The target was a ferrous iron transporter FeoA-like domain-containing protein from Chloroflexota.

Target sequence: MIPVAVMNLSMAASGEKVRMVSIQGGHELRKRLADLGLNIGEEVYVIQVACDGPMLLGVKDSRLAIGRGMAHKIMVEPA

Starting nanobody sequence: EVKLVESGGGLVQPGGSLRLSCAASGFTFSNYLMGWYRQTPGKQRDLVADIFSGGNIKYGDSVKGRFTISRDNTKNTVYLQMNSLKPEDTAVYYCARIYVGSSGLRPYWGQGTQVTVSS

Co-folded model of the target and the binder:
Amino acid sequence: MIPVAVMNLSMAASGEKVRMVSIQGGHELRKRLADLGLNIGEEVYVIQVACDGPMLLGVKDSRLAIGRGMAHKIMVEPA
Amino acid sequence: EVKLVESGGGLVQPGGSLRLSCAASGFTFSNYLMGWYRQTPGKQRDLVADIFSGGNIKYGDSVKGRFTISRDNTKNTVYLQMNSLKPEDTAVYYCARIYVGSSGLRPYWGQGTQVTVSS
């Protein structure tokens, strides 16, 4: 049995596909992220990780630029 | 430099239509969530519509069924088709580029275009 490694989304590398496990924050934050397609259980593809810039994510057929601070609040596992 | 330039606003009678355009430059347009917001004096800016790069859309409740947002990623342009306009739609309409920051959504605003619905 292979253990599931949970990490901050900010630690994911370009090209990785991850699944959202939890979001550190209140109900309103989770609701806003859900409106953007960032739901618990959703698969997210990390398109680009810039050294000093936002992470670029693929969620279904859309791209979303997300700040590193927000990425620290999102826990993910390998998908 | 990031620029968002709105156009297409004006005066229209109730029941009329307008089409707004937002020309974007200075960033990779296809990487961003884009939207239209509106503001009346003394009030906060309200969501009219958000549109994701892949075409997913969210509308404000007061405009559902009357307004249609669209985007053309090859022309770096966002559109808002406004039909069945009402006096309560009178506002300054702002194009927005939306970034998800540590505490929530962080828009970059255009300069706005006035829409006035009056007889």
């Amino acid at each position: 049995m292979i253990p599931v490694a949970v990490m901050n989304l900010s630690m994911a590398a370009s090209g990785e596909k991850v699944r959202m496990v939890s979001i550190q924050g209140g109900h309103e934050l989770r609701k806003r992220l859900a409106d953007l397609g960032l739901n618990i259980g959703e698969e997210v593809y990390v398109i680009q990780v810039a050294c000093d810039g936002p992470m670029l994510l693929g969620v279904k057929d859309s791209r979303l630029a997300i700040g590193r601070g927000m990425a620290h609040k999102i826990m993910v596992e390998p998908a | 430099e990031v620029k968002l330039v709105e156009s297409g606003g004006g005066l229209v009678q109730p029941g009329g239509s307008l089409r707004l355009s937002c020309a974007a430059s200075g960033f990779t347009f296809s990487n961003y969530l884009m939207g239209w917001y509106r503001q009346t004096p003394g009030k906060q800016r309200d969501l009219v519509a958000d549109i994701f790069s892949g075409g997913n859309i969210k509308y404000g409740d007061s405009v559902k069924g009357r307004f249609t947002i669209s985007r053309d990623n090859t022309k770096n342009t966002v559109y808002l088709q406004m039909n069945s306009l009402k006096p309560e739609d009178t506002a300054v309409y702002y194009c927005a580029r939306i970034y998800v920051g540590s505490s929530g959504l962080r828009p970059y605003w255009g300069q706005g275009t006035q829409v006035t619905v009056s007889s």

All structures and binding changes here were computed rather than measured, with each variant judged by how a structure prediction model scored its interface.

The first candidate put G101W and L105F into the nanobody's CDR3 loop and was predicted to bind worse than the starting design. Both mutations added aromatic bulk, but neither version of the binder could be placed reliably on the target, so contacts could not explain the drop. The starting design remained the current lead.

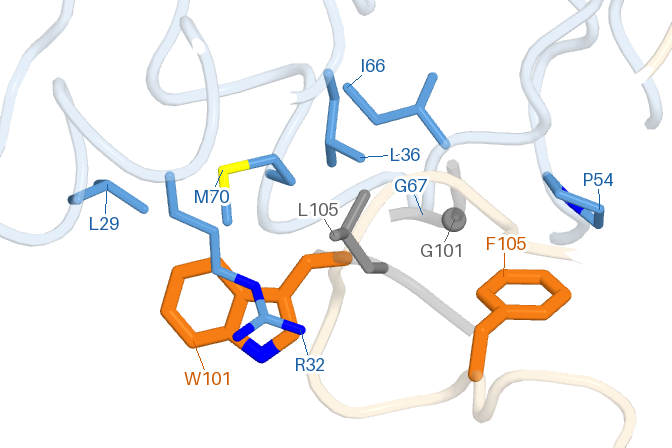
G101W and L105F near target Arg32, Leu36, Ile66 and Met70, with the old binder overlaid on the new pose, old side chains in gray, new ones in orange and target residues in blue. Here and below, any dashes link polar atoms that lie close in one sampled model; the text counts only contacts that most of the models share.

With G101T alone, predicted affinity decreased. Threonine allows a loop less backbone freedom than glycine, but the binding arrangement was uncertain both before and after, leaving the cause open. The mutation was set aside.

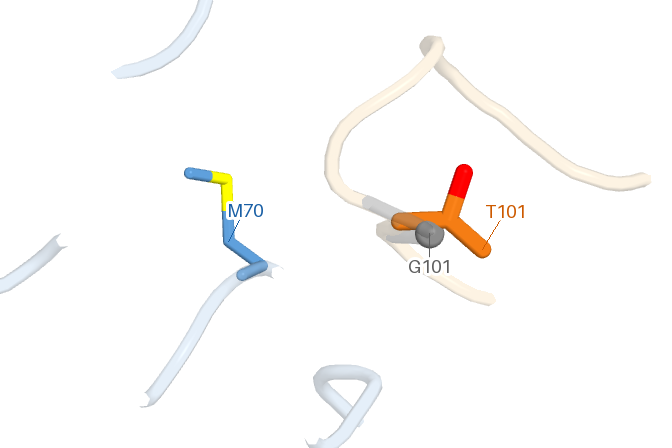
G101T beside target Met70.

Pairing S53Q in CDR2 with S103Q in CDR3 was expected to reduce affinity. Two short polar side chains became longer and more flexible. Again there was no trustworthy pose to interpret, and neither glutamine was kept.

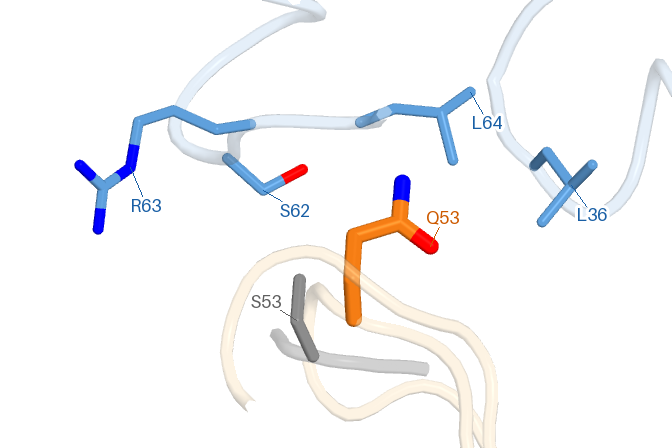
S53Q with target Leu36, Ser62, Arg63 and Leu64, the old binder superimposed on the new pose.

N56T, in CDR2, left predicted binding about the same. Trading one small polar residue for another did not resolve where the nanobody sat, and the starting design stayed in place.

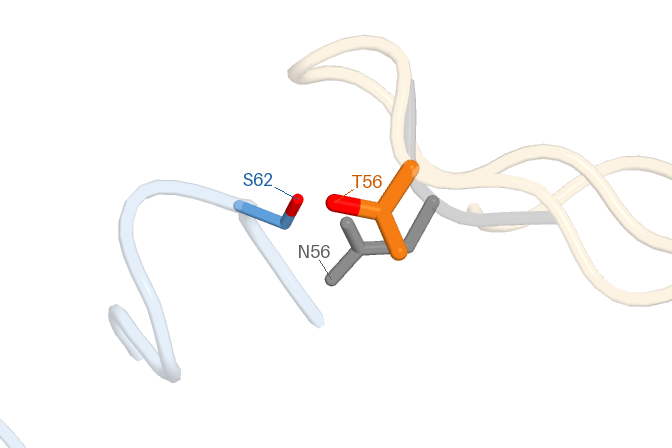
N56T next to target Ser62.

The CDR2 mutation F52L was predicted to boost binding greatly. The nanobody now took up a well-defined position, with Leu52 resting against target Leu36, on a helix, and Ser62, on a strand. Leucine is hydrophobic like phenylalanine but smaller, so it plausibly fitted a space where the rigid ring did not. This candidate became the current lead.

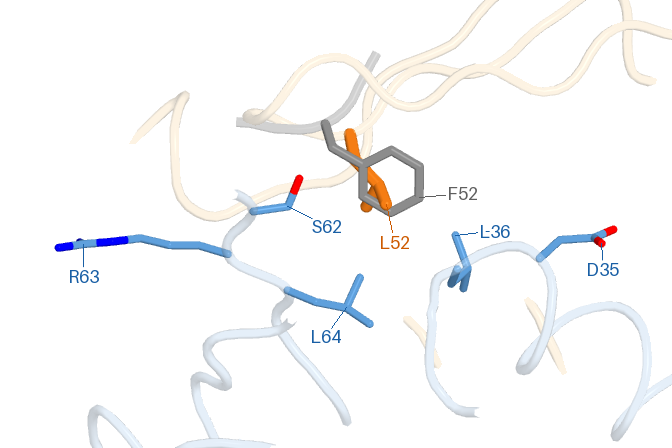
F52L among target Asp35, Leu36, Ser62, Arg63 and Leu64.

A candidate combining S30N in CDR1 with N56T was superior by the score. Binder residue 30 only grazed target Arg63, whether serine or asparagine. Asn56 had hydrogen-bonded to the backbone of target Asp35, while Thr56 just brushed Asp35 and Ser62, and a backbone hydrogen bond between binder Val100 and target Ala65 also disappeared. These contacts did not account for the gain, but both mutations were carried forward.

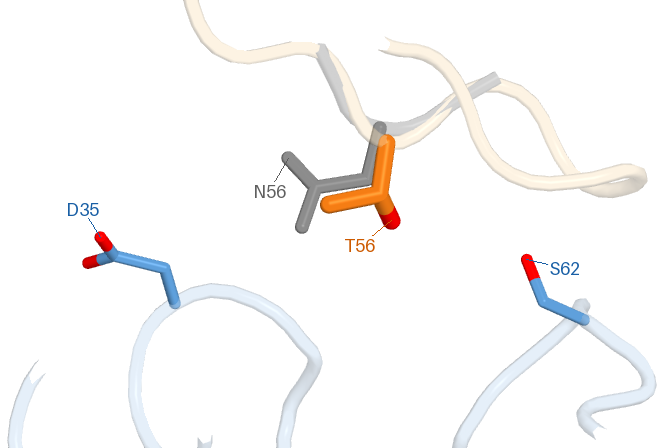
N56T alongside target Asp35 and Ser62.

L33F, in the binder's CDR1, sharply decreased predicted affinity. The old leucine and the new phenylalanine both lay against target Leu36, and binder Tyr99 even gained contact with target Ile66 and a hydrogen bond to the Gly67 backbone. No lost interaction explained the result. As at binder position 52, a ring may have been an awkward shape beside target Leu36. The current lead kept its leucine.

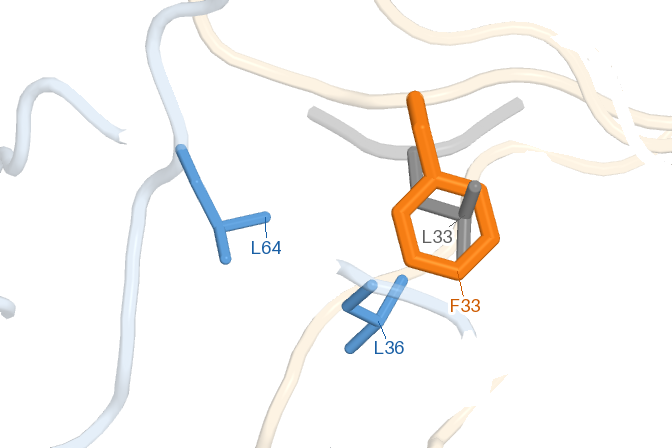
The binder's L33F with target Leu36 and Leu64.

Together, D50Q in CDR2 and Y99D and G101T in CDR3 were expected to enhance affinity. Asp50 had made no consistent contact, whereas Gln50 lightly touched target Asp35 and Leu36. Tyr99 had leaned on target Gly67, a contact that Asp99 gave up, and binder residue 101 skimmed target Met70 before and after.

Removing a negative charge near target Asp35 may have helped, though no single mutation could be credited. G101T had been unfavorable alone in the starting design, so either its effect depended on context or its companions outweighed it. All three entered the current lead.

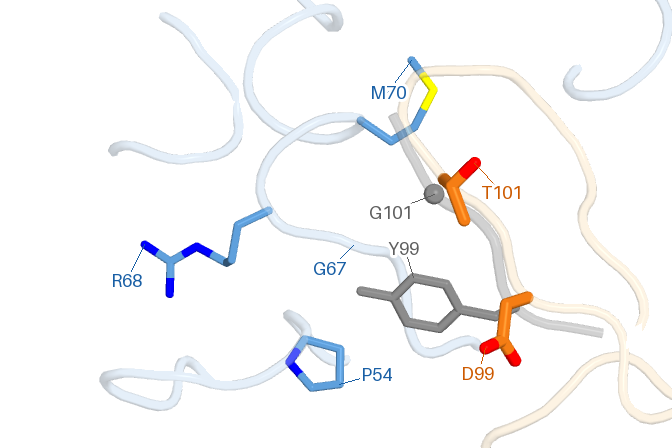
Y99D and G101T near target Pro54, Gly67, Arg68 and Met70.

The next candidate, N31F in CDR1 with V100F in CDR3, was predicted to bind far worse. Asn31 had packed against target Leu56, hydrogen-bonded to Arg63 and paired backbones with Ala65. Phe31 preserved the packing and backbone pairing, but could only lie against Arg63. Val100 had contacted target Leu64 and Ile66, and Phe100 extended that reach to target Leu33, Leu36 and Met70 while retaining a backbone bond to Gly67.

More hydrophobic contact was evidently not enough. The missing hydrogen bond or crowding by the rings could have been responsible, and the pair was dropped.

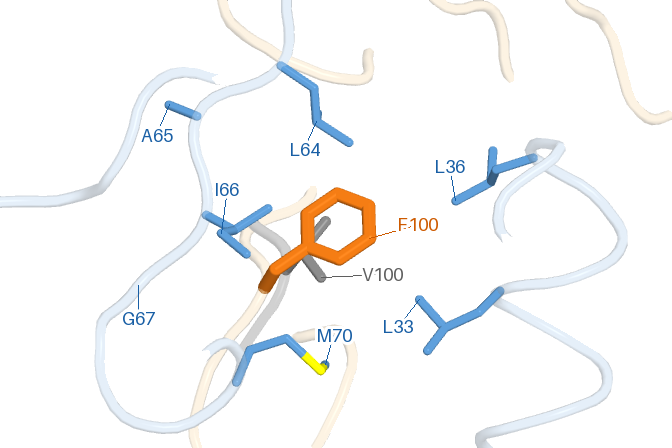
V100F amid target Leu33, Leu36, Leu64, Ile66 and Met70.

V100N and G104D, both in CDR3, were predicted to diminish binding severely. Asn100 exchanged contact with target Ile66 for Leu36 and added a hydrogen bond to the Ala65 backbone. Gly104 had hardly reached target Leu29, while Asp104 bonded through its backbone to target Arg32. Elsewhere, binder Asn31 and Thr101 gained packing, but binder Tyr32 came away from target Ala65 and binder Lys58 stopped packing against target Asp35.

A polar amide among leucines may have cost more in shed water than its hydrogen bond repaid, although the loss of a flexible glycine could also have mattered. Neither mutation was retained.

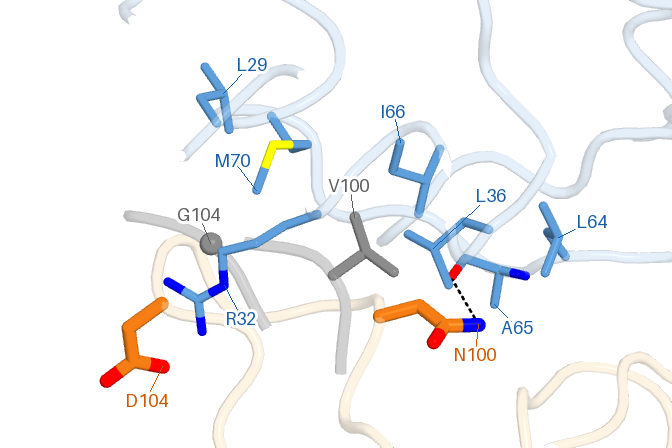
V100N and G104D with target Leu29, Arg32, Leu36, Leu64, Ala65 and Ile66.

Combining N30W and N31I in CDR1 with K58H in CDR2 gave a candidate that was far inferior by the score. Trp30 settled against target Leu56. Ile31 touched that leucine too, but lacked the hydrogen bonds Asn31 had made to target Arg63 and Ala65. Lys58 had formed a salt bridge with target Asp35, which His58 replaced with a bond to that residue's backbone and contact with Leu36.

The neighbors adjusted as well: binder Leu52 shifted from target Leu36 to Leu64, and binder Ser53 now bonded to target Arg63 backbone to backbone. The lost polar interactions were a plausible cause, and the current lead stood.

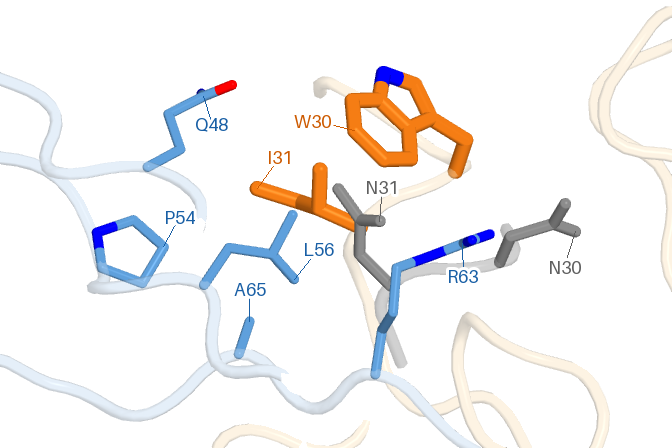
N30W and N31I near target Gln48, Pro54, Leu56, Arg63 and Ala65.

N31D by itself made essentially no difference to predicted affinity. Aspartate, nearly the same shape as asparagine, preserved the contact with target Leu56 and the backbone pairing with Ala65, while the hydrogen bond to Arg63 became a salt bridge. This suggested that a compact polar partner for the arginine was sufficient, with charge adding little. Asn31 was retained.

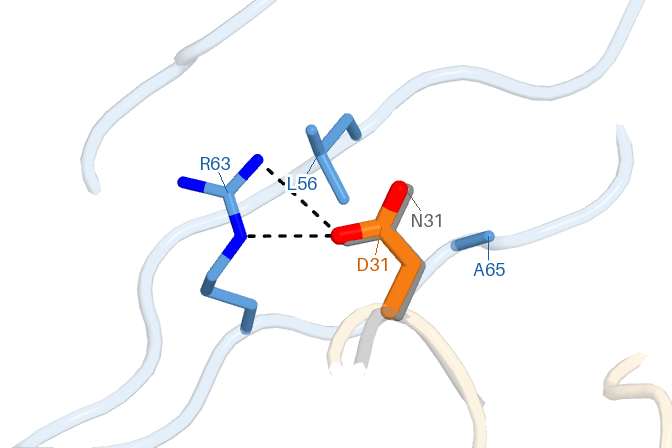
N31D beside target Leu56, Arg63 and Ala65.

A candidate carrying N31V and L33W in CDR1 and L105D in CDR3 was expected to reduce affinity drastically. In the current lead, Asn31 bonded to target Arg63 and Ala65, binder Leu33 met target Leu36, and Leu105 lay against target Arg32. The variant had no dependable pose for comparison. Losing a polar side chain, adding a bulky ring or replacing a hydrophobic contact with a charge could each have contributed, and none was adopted.

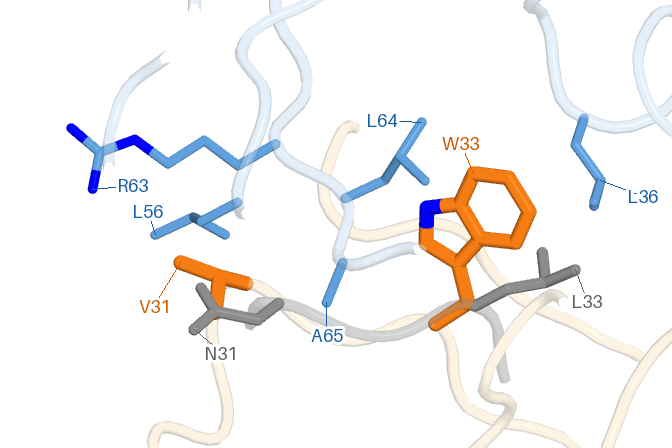
N31V and L33W with target Leu36, Leu56, Arg63, Leu64 and Ala65.

G54E, in CDR2, was predicted to diminish binding. Glu54 kept the hydrogen bond that glycine's backbone had made to target Ser62 and added packing against Asp61 and Ser62. That brought a negative side chain up to an acidic target residue, so repulsion may have outweighed the extra contact, or the loop may have needed glycine's flexibility. Gly54 stayed.

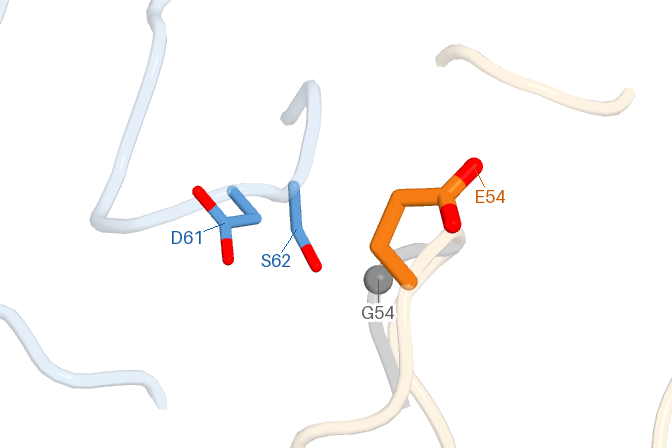
G54E next to target Asp61 and Ser62.

At the neighboring binder position, S53N decreased predicted affinity steeply. Ser53 had hydrogen-bonded to the backbone of target Arg63. Asn53 lost that link and used its own backbone to bond to target Ser62, while binder Leu52 picked up contact with target Leu64. Serine's short hydroxyl probably had the reach to meet the strand where a longer amide did not, which also fitted the earlier candidate containing S53Q. The current lead was unchanged.

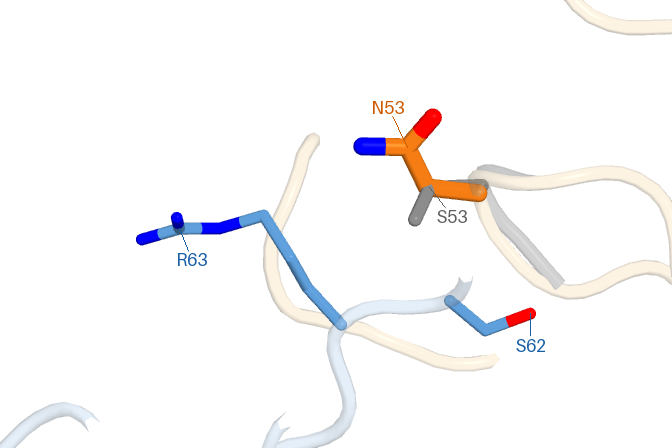
S53N alongside target Ser62 and Arg63.

With N31G in CDR1 and L52F and K58R in CDR2, the nanobody was predicted to bind much worse. These mutations removed the side chain that bonded to target Arg63, enlarged the one against Leu36 and Ser62, and altered the salt-bridge partner of Asp35. The new placement was too uncertain to yield contacts, as it had been for every design with Phe52. That made the ring a suspect, though its effect was not isolated here, and the candidate was discarded.

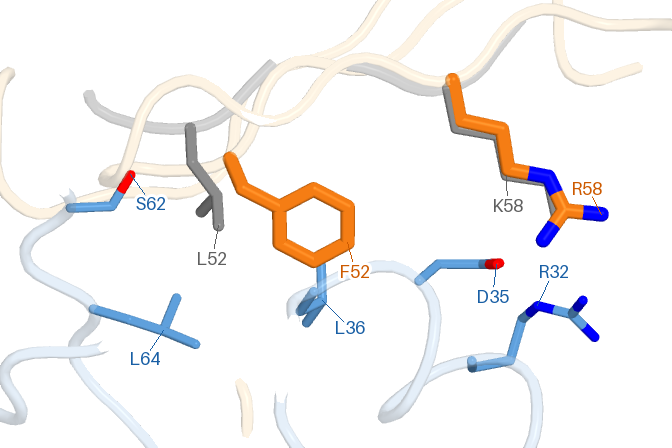
L52F and K58R near target Arg32, Asp35, Leu36, Ser62 and Leu64, with the variant overlaid on the earlier design's pose.

L52I and G54K in CDR2, joined by G104H in CDR3, were greatly inferior by the score. Beforehand, Leu52 had nestled against target Leu36 and Ser62, Gly54 had bonded to Ser62, and Gly104 had sat at the edge of target Leu29. Afterward, no clear binding position emerged. Isoleucine branches closer to the backbone than leucine, and replacing two glycines may have restricted both loops, but these effects could not be separated. None was kept.

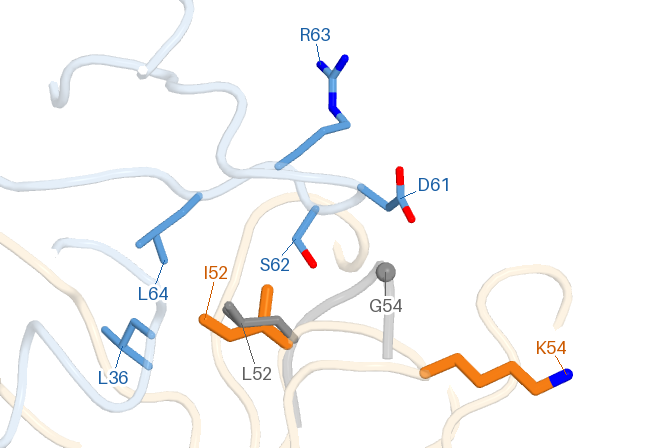
L52I and G54K with target Leu36, Asp61, Ser62, Arg63 and Leu64, the variant superimposed on the earlier design's pose.

The best design overall carried S30N, D50Q, F52L, N56T, Y99D and G101T. It had a confidently modelled interface and was predicted to bind far better than the starting nanobody.

Final sequence: EVKLVESGGGLVQPGGSLRLSCAASGFTFNNYLMGWYRQTPGKQRDLVAQILSGGTIKYGDSVKGRFTISRDNTKNTVYLQMNSLKPEDTAVYYCARIDVTSSGLRPYWGQGTQVTVSS

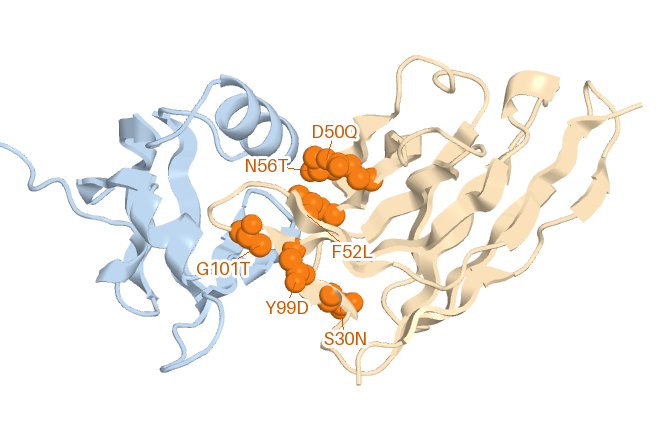
The whole final complex, with the target in pale blue, the binder in pale orange and side chains that differ from the start as orange spheres.

Along the target's strand, the predictions favored small binder residues that supplied hydrogen bonds: asparagine or aspartate at 31 for target Arg63 and Ala65, serine at 53 for the Arg63 backbone, and glycine at 54 for Ser62. Binder Tyr32 added packing against target Ala65. On the helices, binder Lys58 paired with target Asp35, Ser102 met target Gly69 and Lys73, and Leu105 rested on target Arg32, though none of these supporting residues was varied alone.

At the target's hydrophobic patch of Leu36, Leu64 and Ile66, the predictions favored moderately sized aliphatic side chains: leucine at binder positions 33 and 52 and, on less direct evidence, valine at 100. They argued most clearly against phenylalanine at 33 or 52, asparagine at 53 and glutamate at 54. Candidates with a nonpolar residue at 31, or an aromatic or polar one at 100, also fared poorly, always alongside other mutations. Overall, the modelled interface favored close-fitting side chains and preserved hydrogen bonds over added bulk.